# Shaping a minibinder's interface with a Burkholderiales pathogenicity locus protein

The target was a pathogenicity locus protein from Burkholderiales: MFSQKSPTTSSSEYTAAIEDLQRIPGVGPSIAQDLYEQGWRRVDELKGVDPQALYQRQCELQGGHVDRCRLYVARCAVYFAESPHPDPEKLKWWNWKHGH

The starting design was an 83-residue minibinder: RSLRDLIRRLRRRMPGRSADYYFDMMEQLVDAIDNNDDGDSSGDALEALFDILEDMVDEFDGDPEEMLQMLKDFIRSMKRKRR

Computed backbone of the complex, before any changes:
Amino acid sequence: MFSQKSPTTSSSEYTAAIEDLQRIPGVGPSIAQDLYEQGWRRVDELKGVDPQALYQRQCELQGGHVDRCRLYVARCAVYFAESPHPDPEKLKWWNWKHGH
Amino acid sequence: RSLRDLIRRLRRRMPGRSADYYFDMMEQLVDAIDNNDDGDSSGDALEALFDILEDMVDEFDGDPEEMLQMLKDFIRSMKRKRR
Repeated sequence: MFSQKSPTTSSSEYTAAIEDLQRIPGVGPSIAQDLYEQGWRRVDELKGVDPQALYQRQCELQGGHVDRCRLYVARCAVYFAESPHPDPEKLKWWNWKHGH
Repeated sequence: RSLRDLIRRLRRRMPGRSADYYFDMMEQLVDAIDNNDDGDSSGDALEALFDILEDMVDEFDGDPEEMLQMLKDFIRSMKRKRR
């Protein structure tokens, strides 16, 4: 525990967050990194979040347009976070094109 | 093996983090199509894949355009044949 910067601890926290966020259907390493950069650390933090706000925040971080499928993924992610027993069809993020 | 190979070749022509999430999503759609041969959701996955390719053609006009068009035509063919 006496390493100088404890960057190992920060790396361990980063790894744990990325692994947890990747539990979300449609969220791989790249999108999990995006969520981490937005400030999210765990799936349950997405409960009650407006999916449009997740999408908009990503547009702000990238400084421009983000593909519409990211909005579908965001809708699915909030549903996943809010559902202890999710419908398997609703875990397919491509089904969220029309908002539900 | 052809759709996954075509997407893999497209990824190699568009390296960089700005495109990585497109390819992550496309790979998931291909996996869904391949793994759900008897499932009903592959039609929606094909639609989403086409939507991504349309966006890429519009946003990344130029070098990979012919490859994107080949993929769009291939997906259109798969939708007509639907197994």

The binder approached the site with its second and third helices. They covered the target's neighbouring tryptophans, Trp93 and Trp94, and reached across to its Cys69. Charged target residues bordered this nonpolar surface, with Lys92 and Lys97 near the tryptophans and Asp67 and Arg70 near the cysteine.

All structures and verdicts on binding here came from computed predictions, not measurements. Each mutant was built from, and compared with, the best design so far, called the reference. Every change was in the binder.

## The central faces of helices 2 and 3

The first mutant had methionine in place of Tyr21, on helix 2, and valine in place of Ala48, on helix 3. It gave a predicted gain. Tyr21 had rested against the target's Asp67 and Arg70, whereas Met21 lay against its Ser30 and Ile31. Ala48 had hardly reached the target, but the larger valine met target residues Tyr72, Trp93, Trp94 and Lys97. The binder's Asp55 also gained a hydrogen bond to the target's His65. Better nonpolar packing at either position may explain the result, and both changes entered the reference.

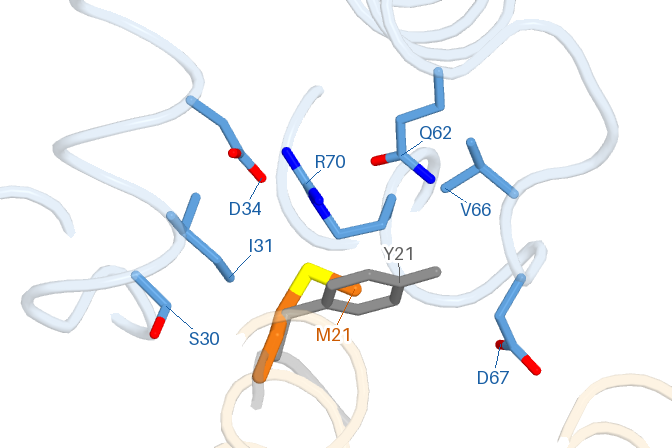
Methionine (orange) in place of Tyr21 (gray), with target residues in blue, including Ser30, Ile31, Asp67 and Arg70. Here and below, any dashes link polar atoms that lie close in one sampled model; the text goes by what most predictions agree on, which may be fewer bonds.

Next came leucine in place of Met25 and glutamate in place of Ala32, on helix 2, with isoleucine in place of Asp44, on helix 3. Predicted binding was stronger. Leu25 kept methionine's contacts with the target's Ile31 and Trp93 but gave up Cys69 and Arg70. Glu32 stayed against the target's Trp94 and added a salt bridge to its Lys92. Ile44 settled on that same tryptophan, which aspartate had only grazed, and the binder's Ser41 gained a hydrogen bond to it. Charge pairing and a more hydrophobic setting for the ring both plausibly helped. All three changes were kept.

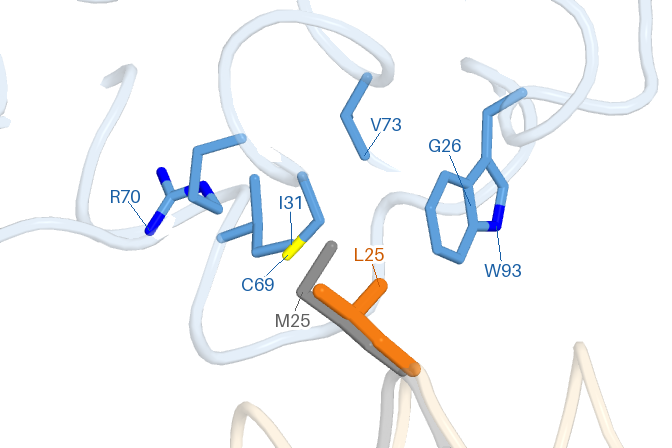
Leucine in place of Met25, near the target's Ile31, Cys69, Arg70 and Trp93.

Asparagine in place of Gln28, on helix 2, was predicted to be harmless, with no clear benefit. The shorter amide preserved the hydrogen bond to the target's Trp93 and also leaned against it. Either length apparently served, and the reference retained glutamine.

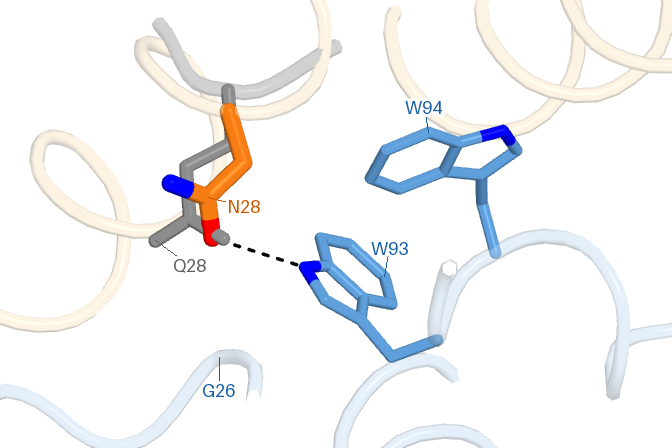
Asparagine in place of Gln28, beside the target's Gly26, Trp93 and Trp94.

## Around the target's tryptophans and cysteine

Isoleucine in place of each of Tyr22, Gln28 and Leu29, on helix 2, was combined with asparagine in place of Ser41, on helix 3. The predicted loss was large. The mutant could not be placed reliably on the target, leaving only the old contacts as clues. Tyr22 had hydrogen-bonded to the backbone of the target's Asp67, and Gln28 to its Trp93. Leu29 had touched both target tryptophans, while Ser41 had hydrogen-bonded to the target's Trp94 and Asn95. Isoleucine's side chain cannot form hydrogen bonds, so several supports may have gone at once.

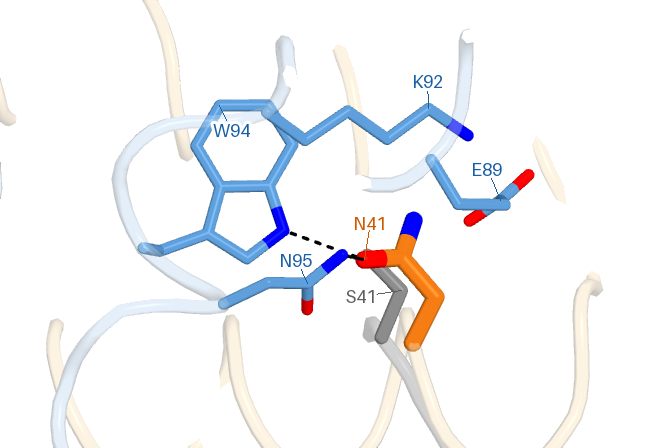
Asparagine in place of Ser41, with the target's Glu89, Lys92, Trp94 and Asn95.

Another mutant carried phenylalanine in place of Tyr22, isoleucine in place of Leu25, aspartate in place of Glu32 and proline in place of Val48. It came out about level in the prediction. The binder sat differently, with Phe22 making no lasting contact and Pro48 only brushing the target. Ile25 met both target tryptophans, and Asp32 kept the salt bridge to the target's Lys92 while approaching its like-charged Glu89. Because the binder had shifted, this said little about tolerance for these changes in the original arrangement. None was adopted.

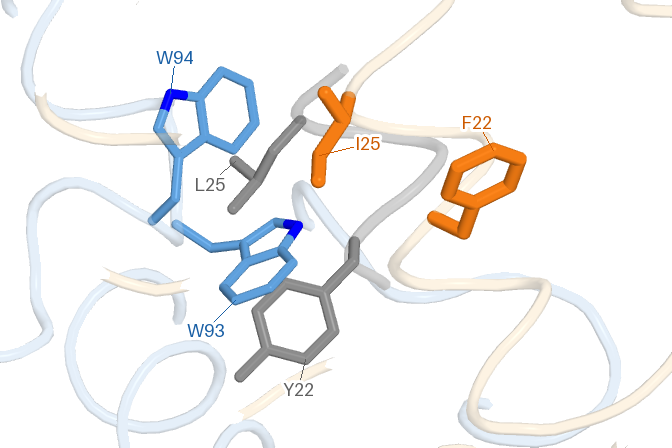
Isoleucine in place of Leu25 and phenylalanine in place of Tyr22, with the target's Trp93 and Trp94 and the old binder laid onto the new pose.

With glutamine in place of Met21, phenylalanine in place of Leu25, asparagine in place of Gln28 and tyrosine in place of Leu29, predicted binding was much weaker. No dependable model of the complex emerged. Asn28 had been harmless alone, which pointed toward the other changes. Aromatic rings may have crowded the target's Trp93 where the leucines had fitted, and glutamine offered its Ile31 a more polar partner.

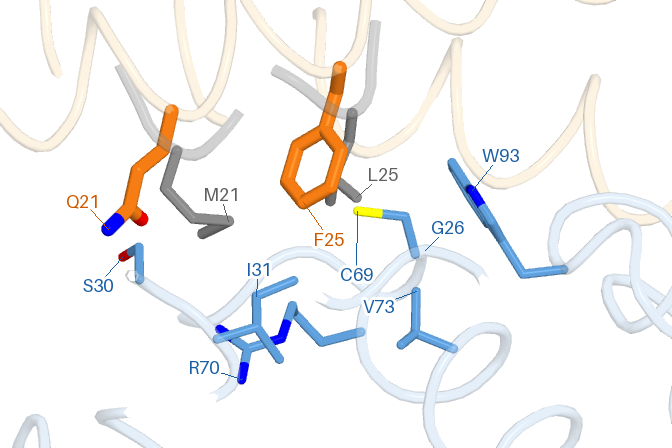
Phenylalanine in place of Leu25 and glutamine in place of Met21, laid onto the earlier design's pose near the target's Ser30, Ile31 and Trp93.

On helix 3, isoleucine in place of Ala45, methionine in place of Ile52 and glutamate in place of Asp55 together produced a predicted loss. Their target partners stayed much the same: Trp94 for Ile45, Cys69 for Met52, and His65 and Asp67 for Glu55. Elsewhere, the binder's Glu47 gained packing against the target's Lys97, but Ser41 lost its hydrogen bonding to the target's Trp94. The bigger or longer side chains may have nudged the helix out of position.

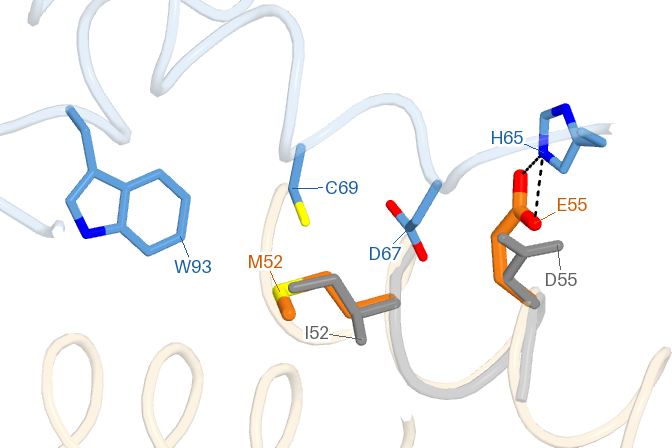
Glutamate in place of Asp55 and methionine in place of Ile52, beside the target's His65, Asp67 and Cys69.

The mutant with methionine in place of Leu29, lysine in place of Glu32 and tryptophan in place of Ile44 came out far behind in the prediction. Its position on the target was uncertain. All three replaced residues had touched the target's Trp94, so that ring's surroundings were extensively remodelled. Lysine also put a positive charge where glutamate had paired with the target's Lys92, probably turning attraction into repulsion.

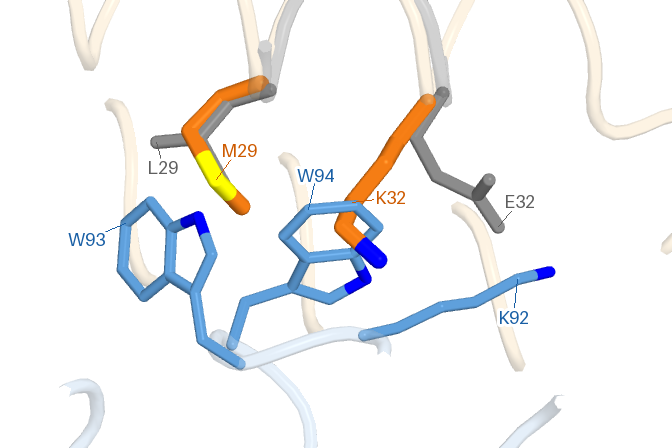
Lysine in place of Glu32 and methionine in place of Leu29, laid onto the earlier design's pose by the target's Lys92, Trp93 and Trp94.

Methionine in place of Leu29 appeared again, now with glutamate in place of Tyr22, methionine in place of Glu32 and, on helix 3, tyrosine in place of Glu59. The set was predicted to be very harmful. Met29 still touched the target tryptophans, and Tyr59 kept contact with the target's His65. However, Met32 could not form the salt bridge, Glu22 scarcely reached the target's Asp67, and the binder's Asp55 stopped packing against that aspartate. Losing interactions at both ends of the site was a plausible cause.

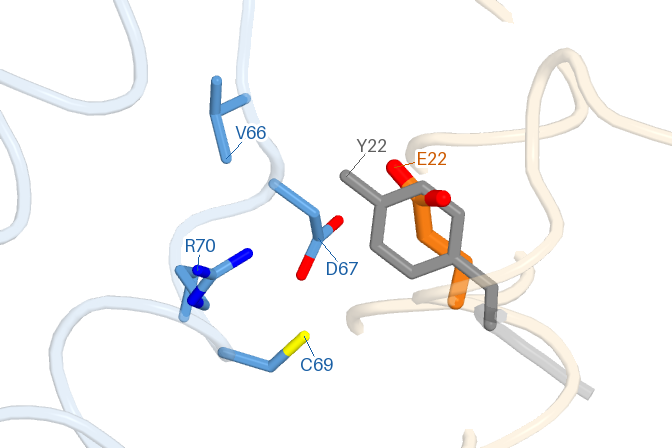
Glutamate in place of Tyr22, near the target's Asp67, Cys69 and Arg70.

Glutamate in place of Asp5, on helix 1, accompanied aspartate in place of Ser41 and glutamate in place of Asp58, on helix 3. Predicted binding weakened. Positions 5 and 58 had no persistent target contact before or after. Asp41 lost the serine's hydrogen bonds to the target's Trp94 and Asn95, making it the likeliest cause, although it was not tested alone.

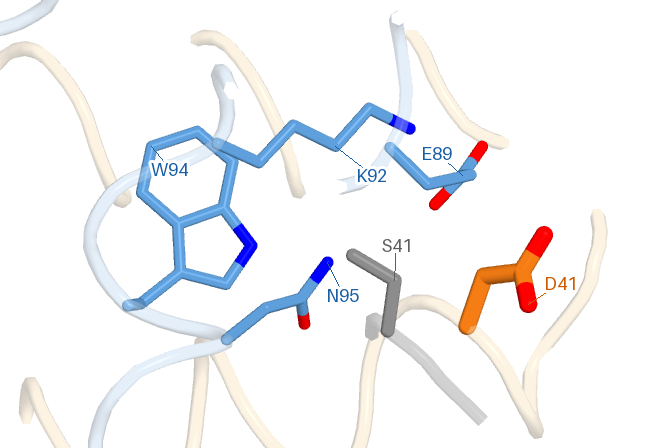
Aspartate in place of Ser41, with the target's Glu89, Lys92, Trp94 and Asn95.

Phenylalanine in place of both Leu25 and Leu29, with glutamine in place of Ile44 and leucine in place of Glu47, brought a large predicted loss. Both rings found nonpolar partners, Gln44 hydrogen-bonded to the backbone of the target's Trp94, and the binder's Arg17 paired with the target's Glu37. Yet the salt bridge from Glu47 to the target's Lys97 vanished. Met21 also left the target's Ser30, and Tyr22 lost its hydrogen bond and its contact with the target's Cys69. The bulky rings may have made their contacts at their neighbours' expense.

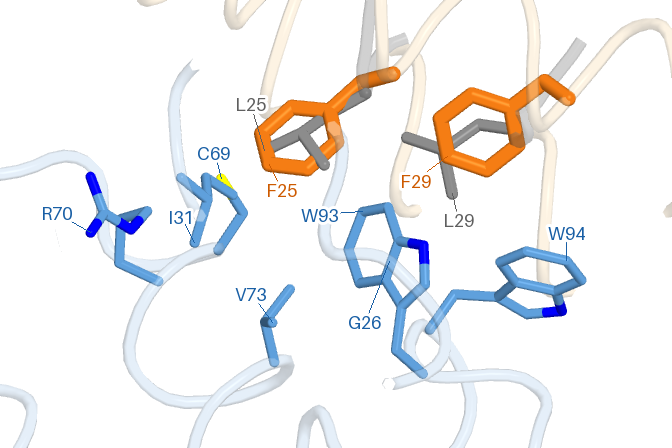
Phenylalanine in place of Leu25 and Leu29, among the target's Ile31, Cys69, Val73, Trp93 and Trp94.

A further mutant had asparagine in place of Tyr22, alanine in place of Ser41, glutamine in place of Ala45 and valine in place of Ile52. It fell far behind in the prediction. Asn22 still hydrogen-bonded to the target's Asp67, and Val52 still touched its Cys69. Around the target's Trp94, though, Ala41 made no hydrogen bonds, Gln45 made only glancing contact, and the binder's Ile44 moved off toward the target's Lys97. The binder's Glu47 lost its salt bridge too. New contacts elsewhere apparently could not offset this loosening.

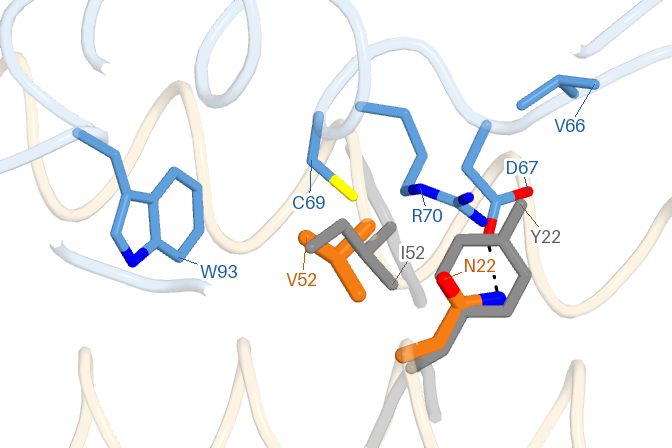
Asparagine in place of Tyr22 and valine in place of Ile52, near the target's Asp67, Cys69 and Arg70.

Tyrosine in place of Ile52, on its own, made predicted binding much weaker. Isoleucine had sat against the target's Cys69, while tyrosine lay on its Asp67. The disruption spread: the binder's Tyr22, Val48 and Asp55 lost interactions with the target's Cys69, Trp94 and His65, respectively. The ring was probably too large for the space beside the cysteine. The reference therefore remained the second mutant.

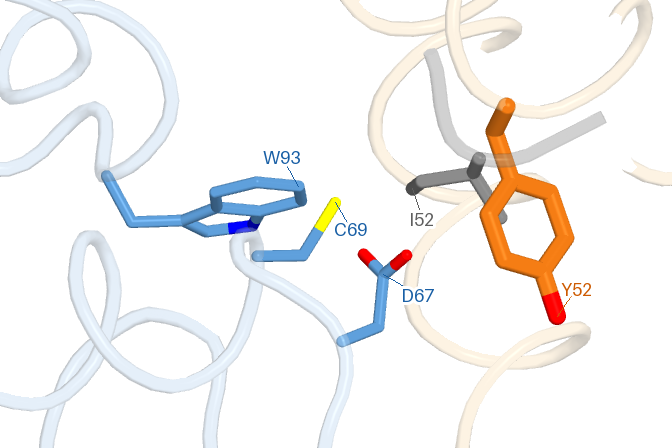
Tyrosine in place of Ile52, with the target's Asp67, Cys69 and Trp93.

## The binder's loops and the rim of the interface

Proline in place of Asp61, in the loop after helix 3, was predicted to be helpful. Neither residue made steady contact with the target, so the contacts did not explain the gain. Proline restricts backbone motion and might have steadied the loop. This mutant became the reference.

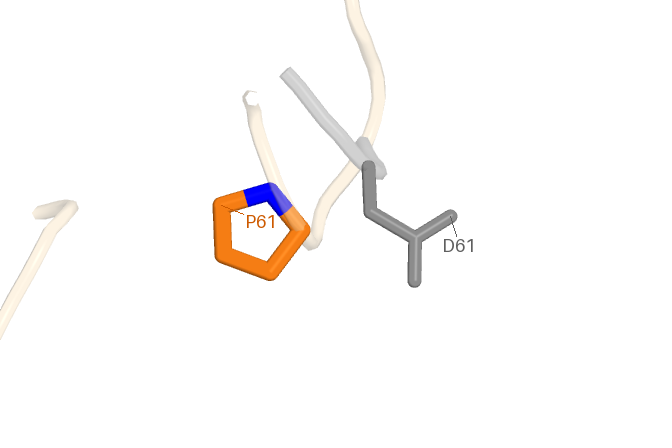
Proline in place of Asp61, with no target residue close enough to be drawn.

Aspartate in place of Met21 led to a predicted loss. Methionine had lain against the target's Ser30, Ile31 and Arg70. Aspartate gained a hydrogen bond to that serine and a salt bridge to that arginine, but also came close to the target's negatively charged Asp34. The binder's Arg17 and Gln28 picked up contacts, while Ser41 lost its hydrogen bond to the target's Asn95. Repulsion and the cost of stripping water from a carboxylate may have outweighed the new bonds. Methionine stayed.

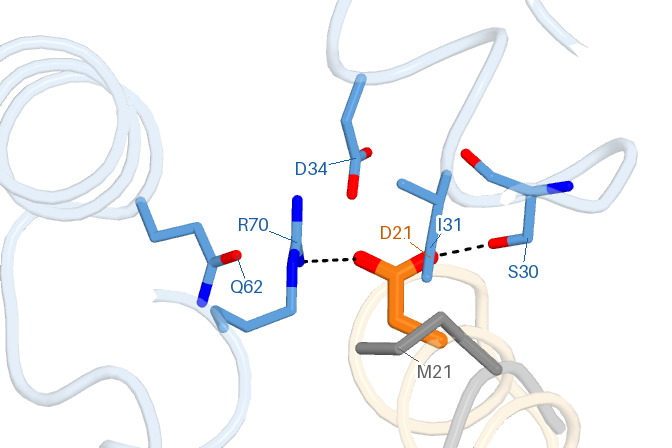
Aspartate in place of Met21, among the target's Ser30, Ile31, Asp34 and Arg70.

The next mutant combined aspartate in place of Asn35 on helix 2, serine in place of Gly39 in a loop, and asparagine in place of Pro64 and lysine in place of Phe74 on helix 4. It came out ahead in the prediction. None of these positions held a target contact before or after, and the binder's Tyr22 actually lost its hydrogen bond to the target's Asp67 and its packing on Cys69. The contacts gave no explanation, though an effect on the binder's own fold was possible. All four changes were carried forward.

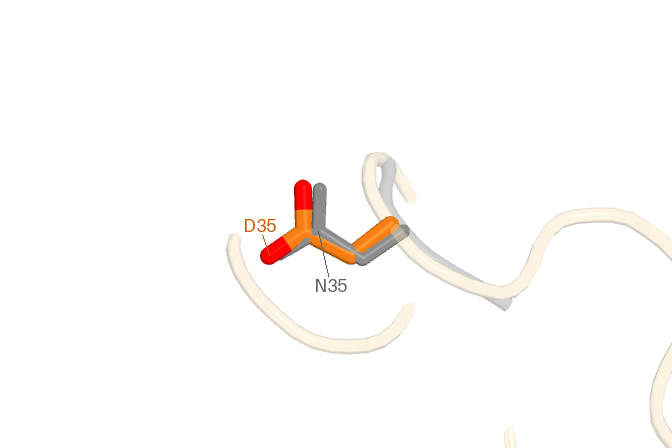
Aspartate in place of Asn35, with no target residue near enough to appear.

Phenylalanine in place of Asp24 and asparagine in place of Gln28, on helix 2, came with glutamine in place of Lys79, on helix 4. Together they strengthened predicted binding and were kept. Asp24 had lacked a steady partner, but Phe24 lay across the target's loop of Gly26, Val27 and Gly28, where glycines leave the backbone accessible to a flat ring. Asn28 again hydrogen-bonded to and rested against the target's Trp93, and position 79 remained outside the interface. Since Asn28 alone had been neutral earlier, Phe24 was the most plausible contributor, but no mutant isolated it.

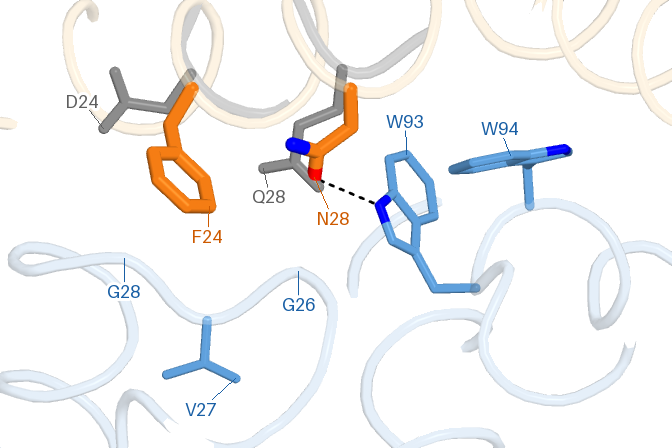
Asparagine in place of Gln28 and phenylalanine in place of Asp24, beside the target's Gly26, Val27, Gly28 and Trp93.

## The whole interface

That mutant was the best overall, with a confidently modelled interface and predicted binding far stronger than at the start. Its sequence was: RSLRDLIRRLRRRMPGRSADMYFFLMENLVDEIDDNDDSDSSGIALEVLFDILEDMVDEFPGDNEEMLQMLKDKIRSMQRKRR

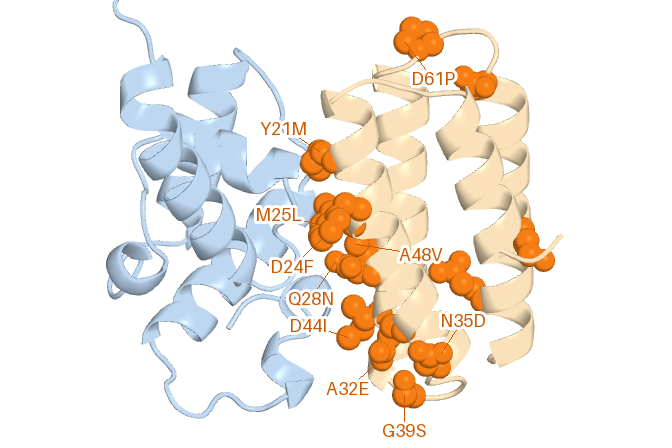
The whole final complex, with the target pale blue, the binder pale orange and side chains that differ from the start as orange spheres.

The predictions favored compact nonpolar side chains around the target's Trp93 and Trp94, supplied by the binder's Leu25, Leu29, Ile44, Ala45 and Val48. That surface extended through Ile52 to the target's Cys69, through Met21 to its Ile31, and through the rings of Tyr22 and Phe24 to its Asp67 and glycine-containing loop.

Around this core, the favored designs matched polar groups. They had an amide at binder position 28 for the target's Trp93, serine at 41 for its Trp94 and Asn95, and acidic residues at 32 for its Lys92 and at 47 and 51 for its Lys97. The binder's Arg17, never varied, ended up paired with the target's Asp34.

The clearest things to avoid, each predicted to be harmful alone, were tyrosine at binder position 52 and aspartate at 21. Every mutant that replaced Leu29 or Ser41, put phenylalanine at 25 or removed the negative charge at 32 also fell behind in the prediction, although those changes always came with others.